Student: What is the target?

Tutor: A Lentisphaerota bacterium protein containing an AMP-activated protein kinase glycogen-binding domain. Every structure and binding effect we discuss is a computational prediction, not a measurement.

Student: The target sequence is: MTILDAKQQKPKRKRITFGIQTDHGSEVFVTGTFNDWDSRRKALRDKKGTGEYAATLLLPAGRHEYKFVVNGNWVIDPANSAWTANEHGSLNSVLAVEQ

The starting antibody Fv is: VH: EVQLQQSGPELVKPGASVKMSCKASGYTFIIYYIHWVKQKPGQGLEWIGYILPVPDLTKYNEKFKGKATLTSDKSSSTAYMELSSLTSEDSAVYYCARNITLDYWGQGTLVTVSA VL: DIVMTQSPATLSVTPGDRVSLSCRASQSISNYLHWYRQKSHESPRLLIKYASESMSGIPSRFSGSGSGSDFTLSINSVEPEDVGVYYCQNSYKMRYTFGSGTKLEIK

Predicted complex (target, then binder):
């Protein structure tokens, strides 16, 4: 059984990096369908101290909706042109992970 | 220190247009909504609409469709509102405000429409 | 549009009084109700968001309550600096409407 054969037995997850530029010293999270909209589950880190916050998640193939939570404020991803309206009348960013 | 600095007062004639500005500082402009709110002298507050600078998305109060046009310039962190076909009913103070919950407000721009 | 009805229109009080300002929505708006105070010659200031969440720096004498269509702003001991016009505002479905305001004044 090859590594390729093992990967085909369950939905593959892909490394997806979320990033946002905002003020130094901010508290930044990513939330979405992949974590049941838990606003504090996955923190982004500004490793260089330049305001470039990032984190990498393993996501299965398919459509995901998400937002960033920046200092408690829910915002869409400004680097992602894909979005949809949500049930609250605001926007969610949309990510399609290919198989 | 979040600040929204609005352009100065305007005295204009009926039928003309006016374009006012709202310059943001102290936060990441492109990720927050900017709303515009009208207040006639001695009266209450009336929501005009919003712009989200990225993806440059607008929504208007139906009453102001065709009256107000909202734009932004991401490079200067400035939102704009243009009012067209001015009448005396457009004489008011116009505020810009930030975020889904309008947590920061500009100082207002007075527009006076006079013959 | 969702109509926001505030009562009373004017509230004349003595410092130290406990007061309640009413705001009623024409349909359920869940907790998408926010309160602002506008002092004379100033921009509005957000006091309470989402019916009951106090903004940083707002005195503890201010509190909000309610959900659905009936909301209350309470001031448990009015101070002279509290004079101004109080607006409730709905943001349900990102459609923004303001109430007509309650003017709070000192006798």
């Amino acid at each position: 059984m090859t590594i390729l054969d093992a990967k085909q037995q369950k939905p593959k997850r892909k490394r997806i990096t979320f990033g946002i530029q905002t003020d130094h010293g901010s508290e930044v999270f990513v939330t979405g369908t992949f974590n049941d909209w838990d606003s504090r589950r996955k923190a982004l880190r500004d490793k260089k101290g330049t305001g470039e916050y990032a984190a990498t998640l393993l996501l299965p193939a398919g459509r995901h909706e998400y937002k960033f939570v920046v200092n408690g404020n829910w915002v869409i991803d400004p680097a992602n042109s894909a979005w949809t309206a949500n049930e609250h009348g605001s926007l969610n960013s949309v990510l399609a992970v290919e198989q | 220190e979040v600040q929204l600095q609005q352009s100065g007062p305007e005295l204009v004639k009926p039928g003309a247009s006016v374009k006012m500005s709202c310059k943001a500082s102290g936060y990441t402009f492109i990720i927050y909504y900017i709303h515009w709110v009208k207040q006639k002298p001695g009266q209450g507050l009336e929501w005009i609409g919003y712009i989200l600078p990225v993806p440059d998305l607008t929504k208007y109060n139906e009453k102001f469709k065709g009256k107000a046009t909202l734009t932004s310039d991401k490079s200067s962190s400035t939102a704009y509102m243009e009012l067209s076909s001015l009448t005396s009913e457009d004489s008011a103070v116009y505020y810009c405000a930030r975020n889904i919950t309008l947590d920061y407000w500009g100082q207002g721009t007075l527009v006076t429409v006079s013959a | 549009d969702i109509v926001m009805t505030q009562s009373p229109a004017t509230l004349s009080v003595t410092p130290g009084d406990r007061v309640s300002l009413s705001c009623r929505a024409s349909q359920s708006i869940s907790n998408y109700l926010h309160w602002y105070r506008q002092k004379s010659h100033e921009s509005p200031r957000l006091l309470i968001k989402y019916a009951s969440e106090s903004m940083s720096g707002i005195p503890s004498r201010f509190s909000g309550s309610g959900s659905g269509s009936d909301f209350t702003l309470s001031i448990n001991s009015v101070e002279p600096e509290d004079v101004g016009v109080y607006y409730c505002q709905n943001s349900y479905k990102m459609r923004y409407t303001f109430g007509s305001g309650t003017k709070l004044e000192i006798k």

Where is the site?

Tutor: It spans strands and loops around target Ile20 to Asp23, Lys67 to Pro78 and Trp83 to Leu91. Numbering is sequential along each chain. Antibody residues carry VH or VL, and the others are the target's.

Student: Is the interaction likely to be reinforced by VH P55I/L57D with VL Y96F?

Tutor: No, likely left as is. In CDR-H2, VH Ile55 lies against Trp83 as proline did, while VH Asp57 largely gives up leucine's contact with Leu91. VH Val54 picks up Ile76, perhaps compensating. Neither ring at VL 96 engages the target steadily. The starting design remains the current lead.

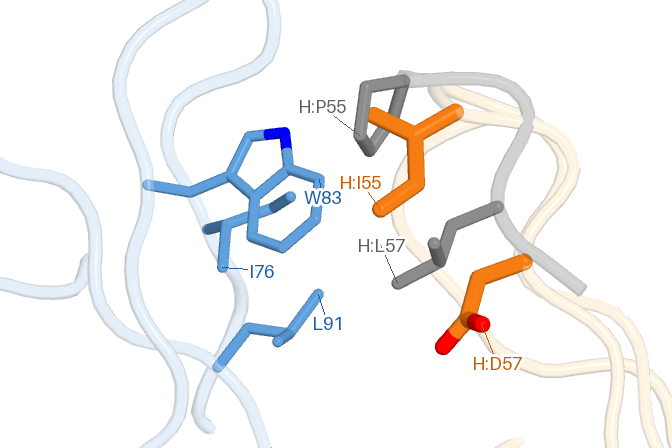
VH P55I/L57D near target Ile76, Trp83 and Leu91, with old side chains gray, new ones orange and target residues blue. Here and below, any dashes link polar atoms that lie close in one sampled model; some don't hold up in repeat predictions, and the text doesn't count them.

Student: Judge VL S52T: does binding drop?

Tutor: No, predicted binding holds steady. Neither serine nor threonine at this CDR-L2 position makes lasting target contact, so the extra methyl probably has nothing to act on. The edit is not kept.

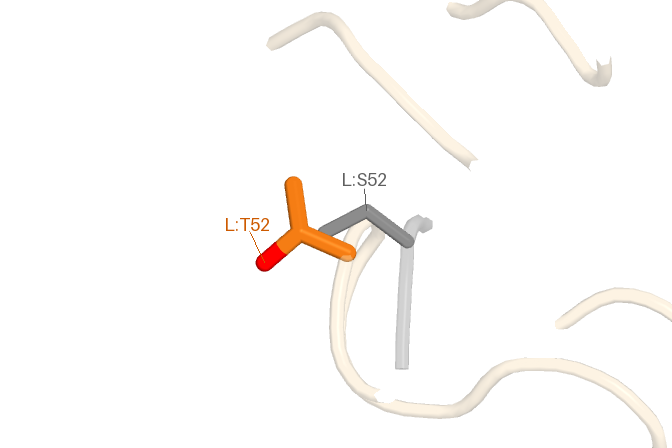
VL S52T, with no target residue close enough to draw.

Student: Does VH Y32T strengthen binding?

Tutor: No, predicted binding gets much weaker. The CDR-H1 tyrosine rests against Asn73, and with threonine the complex cannot be placed reliably. A short, branched side chain plausibly cannot replace the ring's broad surface.

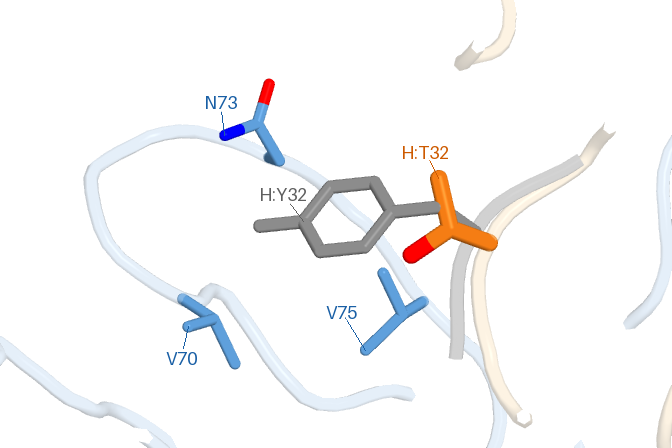
VH Y32T laid onto the earlier pose, near target Val70, Asn73 and Val75.

Student: Explain what VH Y27T does to binding.

Tutor: It enhances computed binding and becomes the current lead. Both residues only graze Asp23, but VH Tyr32 now also meets Val75. The benefit may be indirect, through how CDR-H1 settles.

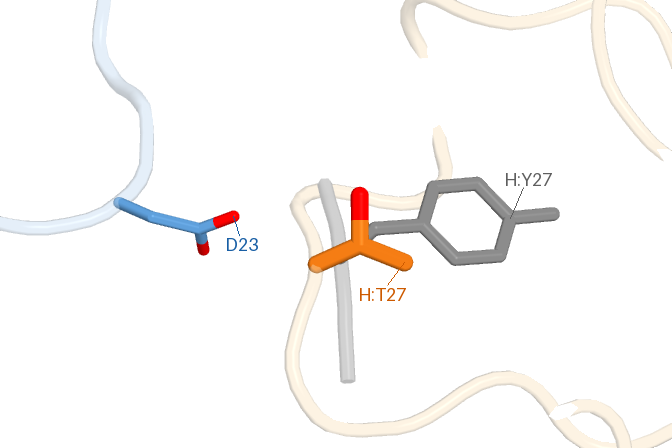
VH Y27T beside target Asp23.

Student: In short, what is the expected effect of VH I31L?

Tutor: It is expected to enhance binding, and is carried forward. In the current lead, this CDR-H1 isoleucine touches Val70, Val75 and Pro78. Leucine trades Val70 for Ile20, though VH Thr28 loses a backbone hydrogen bond to Asp23. Branching farther from the backbone may suit this hydrophobic patch better.

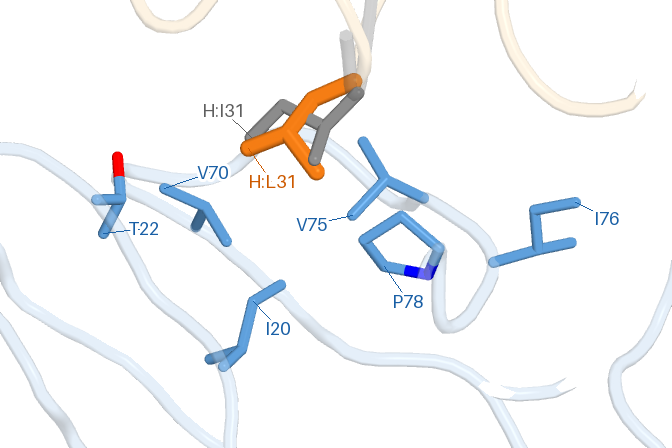
VH I31L among target Ile20, Val70, Val75 and Pro78.

Student: What's the verdict on VH L31R?

Tutor: Unfavourable, with far weaker predicted binding. Leucine nestles among Ile20, Val75 and Pro78, whereas arginine yields no dependable arrangement. Burying a long, charged side chain there is probably costly.

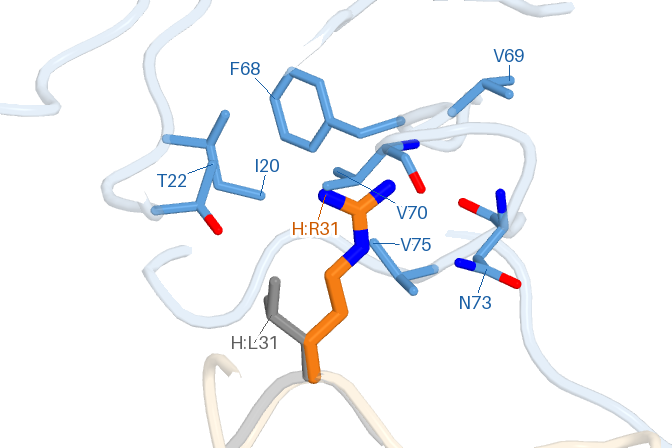
VH L31R laid onto the earlier pose, near target Ile20, Val70 and Val75.

Student: Is the interaction likely to be reinforced by VH T27R/I30Y/R98S?

Tutor: No, likely badly undermined. VH Arg27 reaches Gln21 and makes a backbone hydrogen bond with Asp23. VH Tyr30 keeps isoleucine's Pro78 contact and bonds to the Gln21 backbone, and VH Tyr32 gains a bond to Asn73. However, VH Thr28 loses its bond to Thr22, and VH Ser98 lacks arginine's light touch on Asn73. These contacts don't explain so large a fall, and no edit can be singled out.

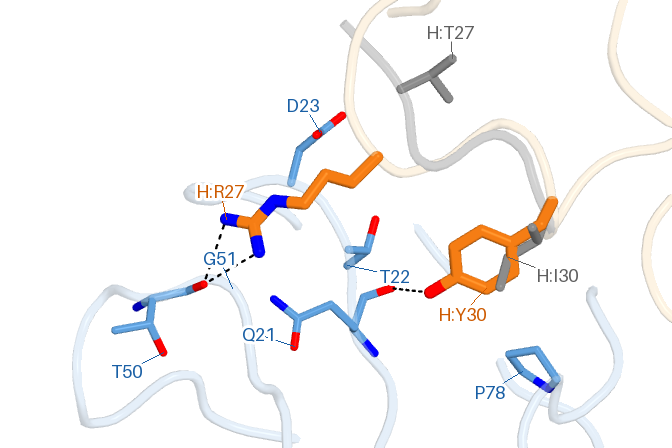
VH T27R/I30Y near target Gln21, Asp23 and Pro78, with the old binder laid onto the new pose.

Student: Judge VH Y32F/P55S/L57H: does binding drop?

Tutor: Yes, it drops sharply in the prediction. VH Phe32 retains Asn73 and Val75, and VH His57 retains Leu91. VH Ser55 keeps Trp83 but loses Leu91, while VL Tyr32 loses its hydrogen bond to His88. A more polar CDR-H2 may suit this hydrophobic surface poorly, but the edits are not separated.

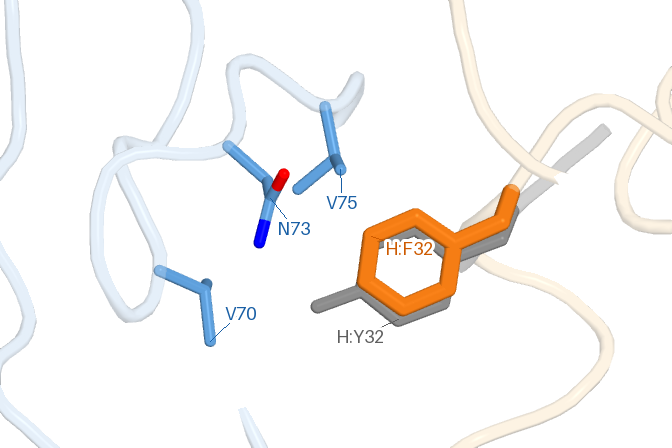
VH Y32F near target Val70, Asn73 and Val75.

Student: Does VH I100Y strengthen binding?

Tutor: No, predicted binding stays about the same. This CDR-H3 isoleucine brushes Trp74. Tyrosine leans on Ser90 instead, while VH Pro55 loses Leu91, so gain and loss may cancel. The current lead stands.

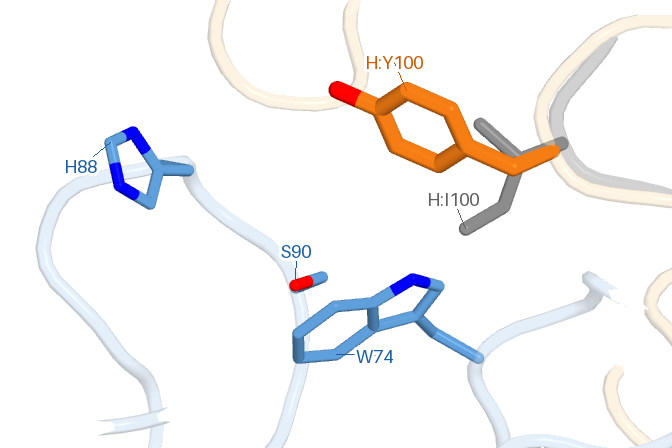
VH I100Y near target Trp74, His88 and Ser90.

Student: Explain what VH L31N does to binding.

Tutor: It severely impairs computed binding. Leucine's fit against Ile20, Val75 and Pro78 gives way to an uncertain placement. Asparagine is close to leucine in size, so together with arginine it suggests that this patch disfavours polar groups.

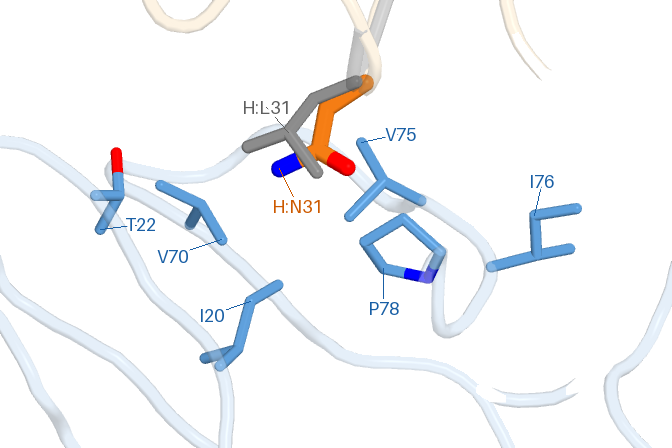
VH L31N laid onto the earlier pose, near target Ile20, Val75 and Pro78.

Student: What is the expected effect of VH L52M?

Tutor: Essentially none, so it is left out. The flexible methionine in CDR-H2 settles against Ile76 and Leu91, which leucine only skims, while VH Leu57 shifts from Leu91 to Trp83. Hydrophobic contact seems mostly to be redistributed.

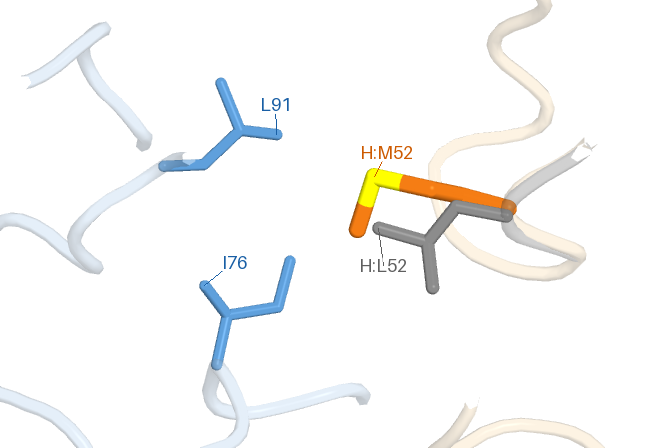
VH L52M beside target Ile76 and Leu91.

Student: What's the verdict on VH P55I alone?

Tutor: Neutral: predicted binding is about unchanged, and proline stays. Isoleucine keeps Trp83 and exchanges Leu91 for Ile76. VH Val54 also gains Ile76, but VH Ile30 loses Pro78. Either nonpolar residue appears adequate beside the tryptophan ring.

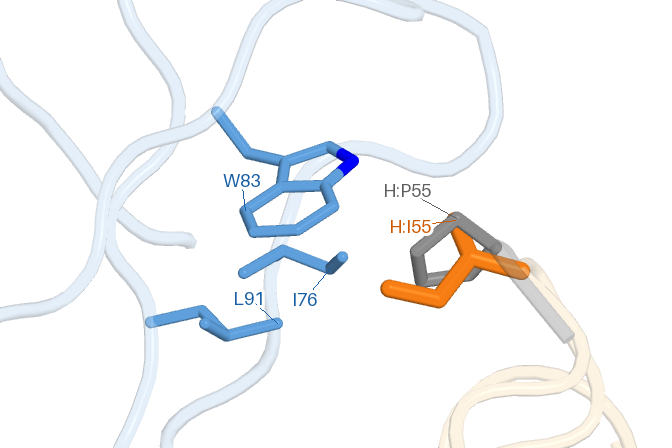
VH P55I near target Ile76, Trp83 and Leu91.

Student: Is the interaction likely to be reinforced by VH I100Q?

Tutor: Yes, likely reinforced, making this the current lead. Isoleucine only grazes Trp74, while glutamine lightly touches Lys67, Trp74 and Ser90, and VL Lys93 gains contact with His88. A flexible amide may suit these partly polar surroundings, though such faint contacts leave the cause uncertain.

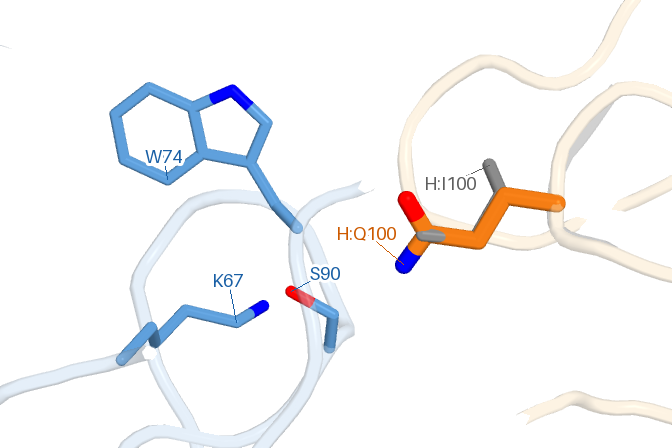
VH I100Q near target Lys67, Trp74 and Ser90.

Student: Judge VH G26R/T27W/Y32F: does binding drop?

Tutor: No, predicted binding climbs, and all three edits are carried forward. VH Trp27 spreads across Gln21, Thr22 and Asp23, where threonine hardly reached Asp23. VH Phe32 preserves Asn73 and Val75, while VH Arg26 lacks even glycine's faint Asp23 contact. VH Gln100 now hydrogen-bonds to the Trp74 backbone and VH Leu57 gains Trp83, although VH Thr28 loses Thr22 and VH Pro55 loses Leu91. The broad indole may help, but credit belongs to the set.

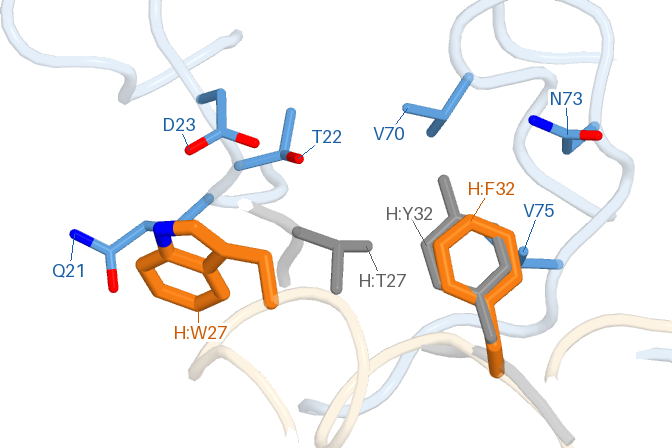
VH T27W and Y32F near target Gln21, Thr22, Asp23, Asn73 and Val75.

Student: Does VH N99K strengthen binding?

Tutor: No, it is predicted to get far weaker. Lysine keeps this CDR-H3 asparagine's hydrogen bond to Asn73 and also presses against it, but VH Gln100 loses its bond to Trp74. The longer, charged side chain may disturb the loop's fit.

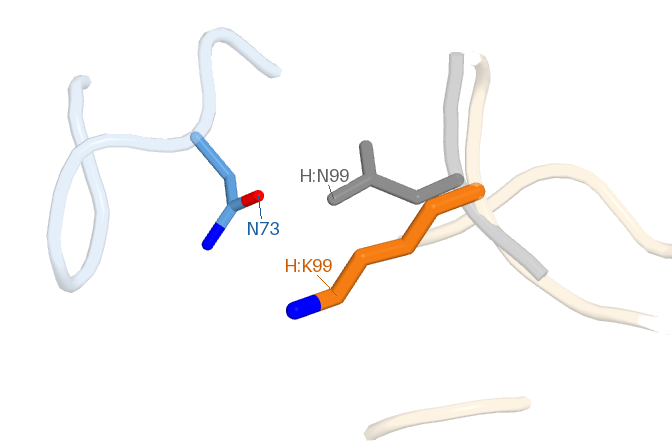
VH N99K beside target Asn73.

Student: Explain what VH L52Y/L57S/R98L does to binding.

Tutor: It greatly impairs modelled binding. VH Tyr52 firms up leucine's faint contacts with Ile76 and Leu91 and bonds to the Ile76 backbone. But VH Ser57 gives up Trp83, VH Leu98 no longer brushes Asn73, and the bond from VH Gln100 to Trp74 disappears. Both mutants replacing VH Arg98 fare badly, hinting that it supports the loop, though neither tests it alone.

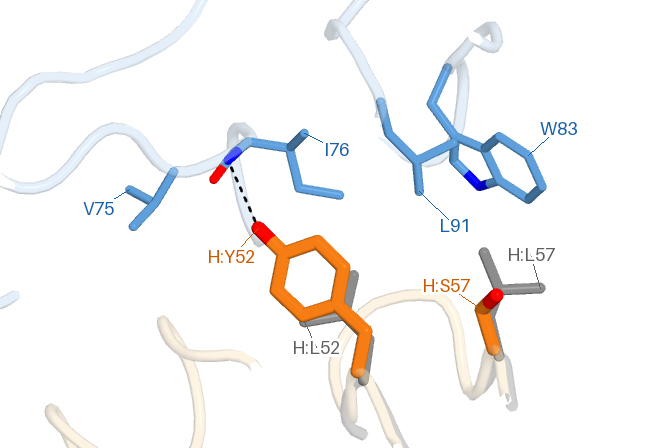
VH L52Y/L57S near target Val75, Ile76, Trp83 and Leu91.

Student: What is the expected effect of VL M94Q?

Tutor: It is expected to diminish binding. The CDR-L3 methionine covers Gly89 and Ser90. Glutamine holds only Gly89, and neighbouring VL Lys93 loses its packing against His88. A nonpolar side chain probably lies better along this stretch.

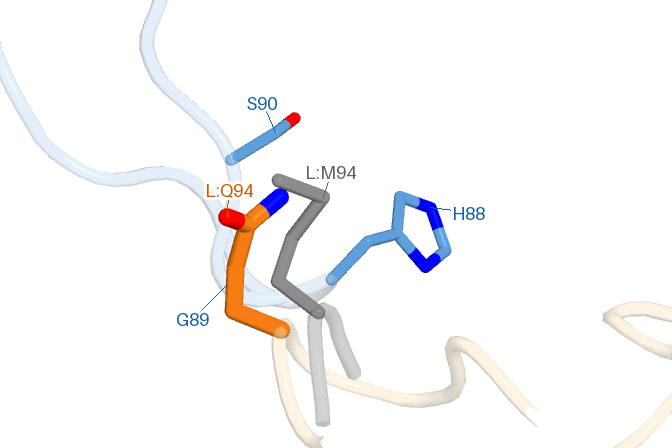
VL M94Q near target His88, Gly89 and Ser90.

Student: Which design is best overall?

Tutor: The one carrying VH G26R/Y27W/I31L/Y32F/I100Q, with VL unchanged. It is predicted to bind far better than the start, with a confidently modelled interface: VH: EVQLQQSGPELVKPGASVKMSCKASRWTFILFYIHWVKQKPGQGLEWIGYILPVPDLTKYNEKFKGKATLTSDKSSSTAYMELSSLTSEDSAVYYCARNQTLDYWGQGTLVTVSA VL: DIVMTQSPATLSVTPGDRVSLSCRASQSISNYLHWYRQKSHESPRLLIKYASESMSGIPSRFSGSGSGSDFTLSINSVEPEDVGVYYCQNSYKMRYTFGSGTKLEIK

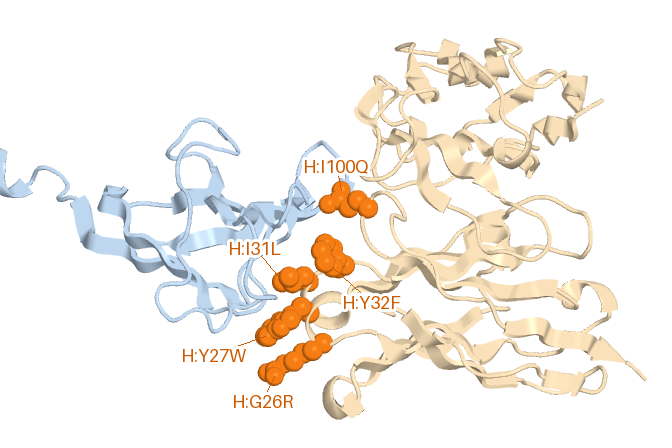
The final complex, with the target pale blue, the binder pale orange and side chains that differ from the start as orange spheres.

Student: So what does this target want from a binder?

Tutor: The predictions favour a hydrophobic CDR-H1, with leucine at VH 31 against Ile20, Val75 and Pro78, and an aromatic ring at VH 32 against Asn73 and Val75. Tryptophan at VH 27 covers Gln21 to Asp23, though its own contribution is not isolated.

In CDR-H3 they favour amides, with VH Asn99 bonding to Asn73 and VH Gln100 to the Trp74 backbone. CDR-H2 offers nonpolar contacts to Pro78 and Trp83 and tolerates hydrophobic swaps at VH 52 and 55. In CDR-L3, VL Met94 covers Gly89 and Ser90, while VL Lys93 engages His88 and the Glu87 backbone.

They argue against polar or charged residues at VH 31, threonine at VH 32, lysine at VH 99 and glutamine at VL 94, and suggest caution in replacing VH Arg98. Added contacts alone do not guarantee better predicted binding.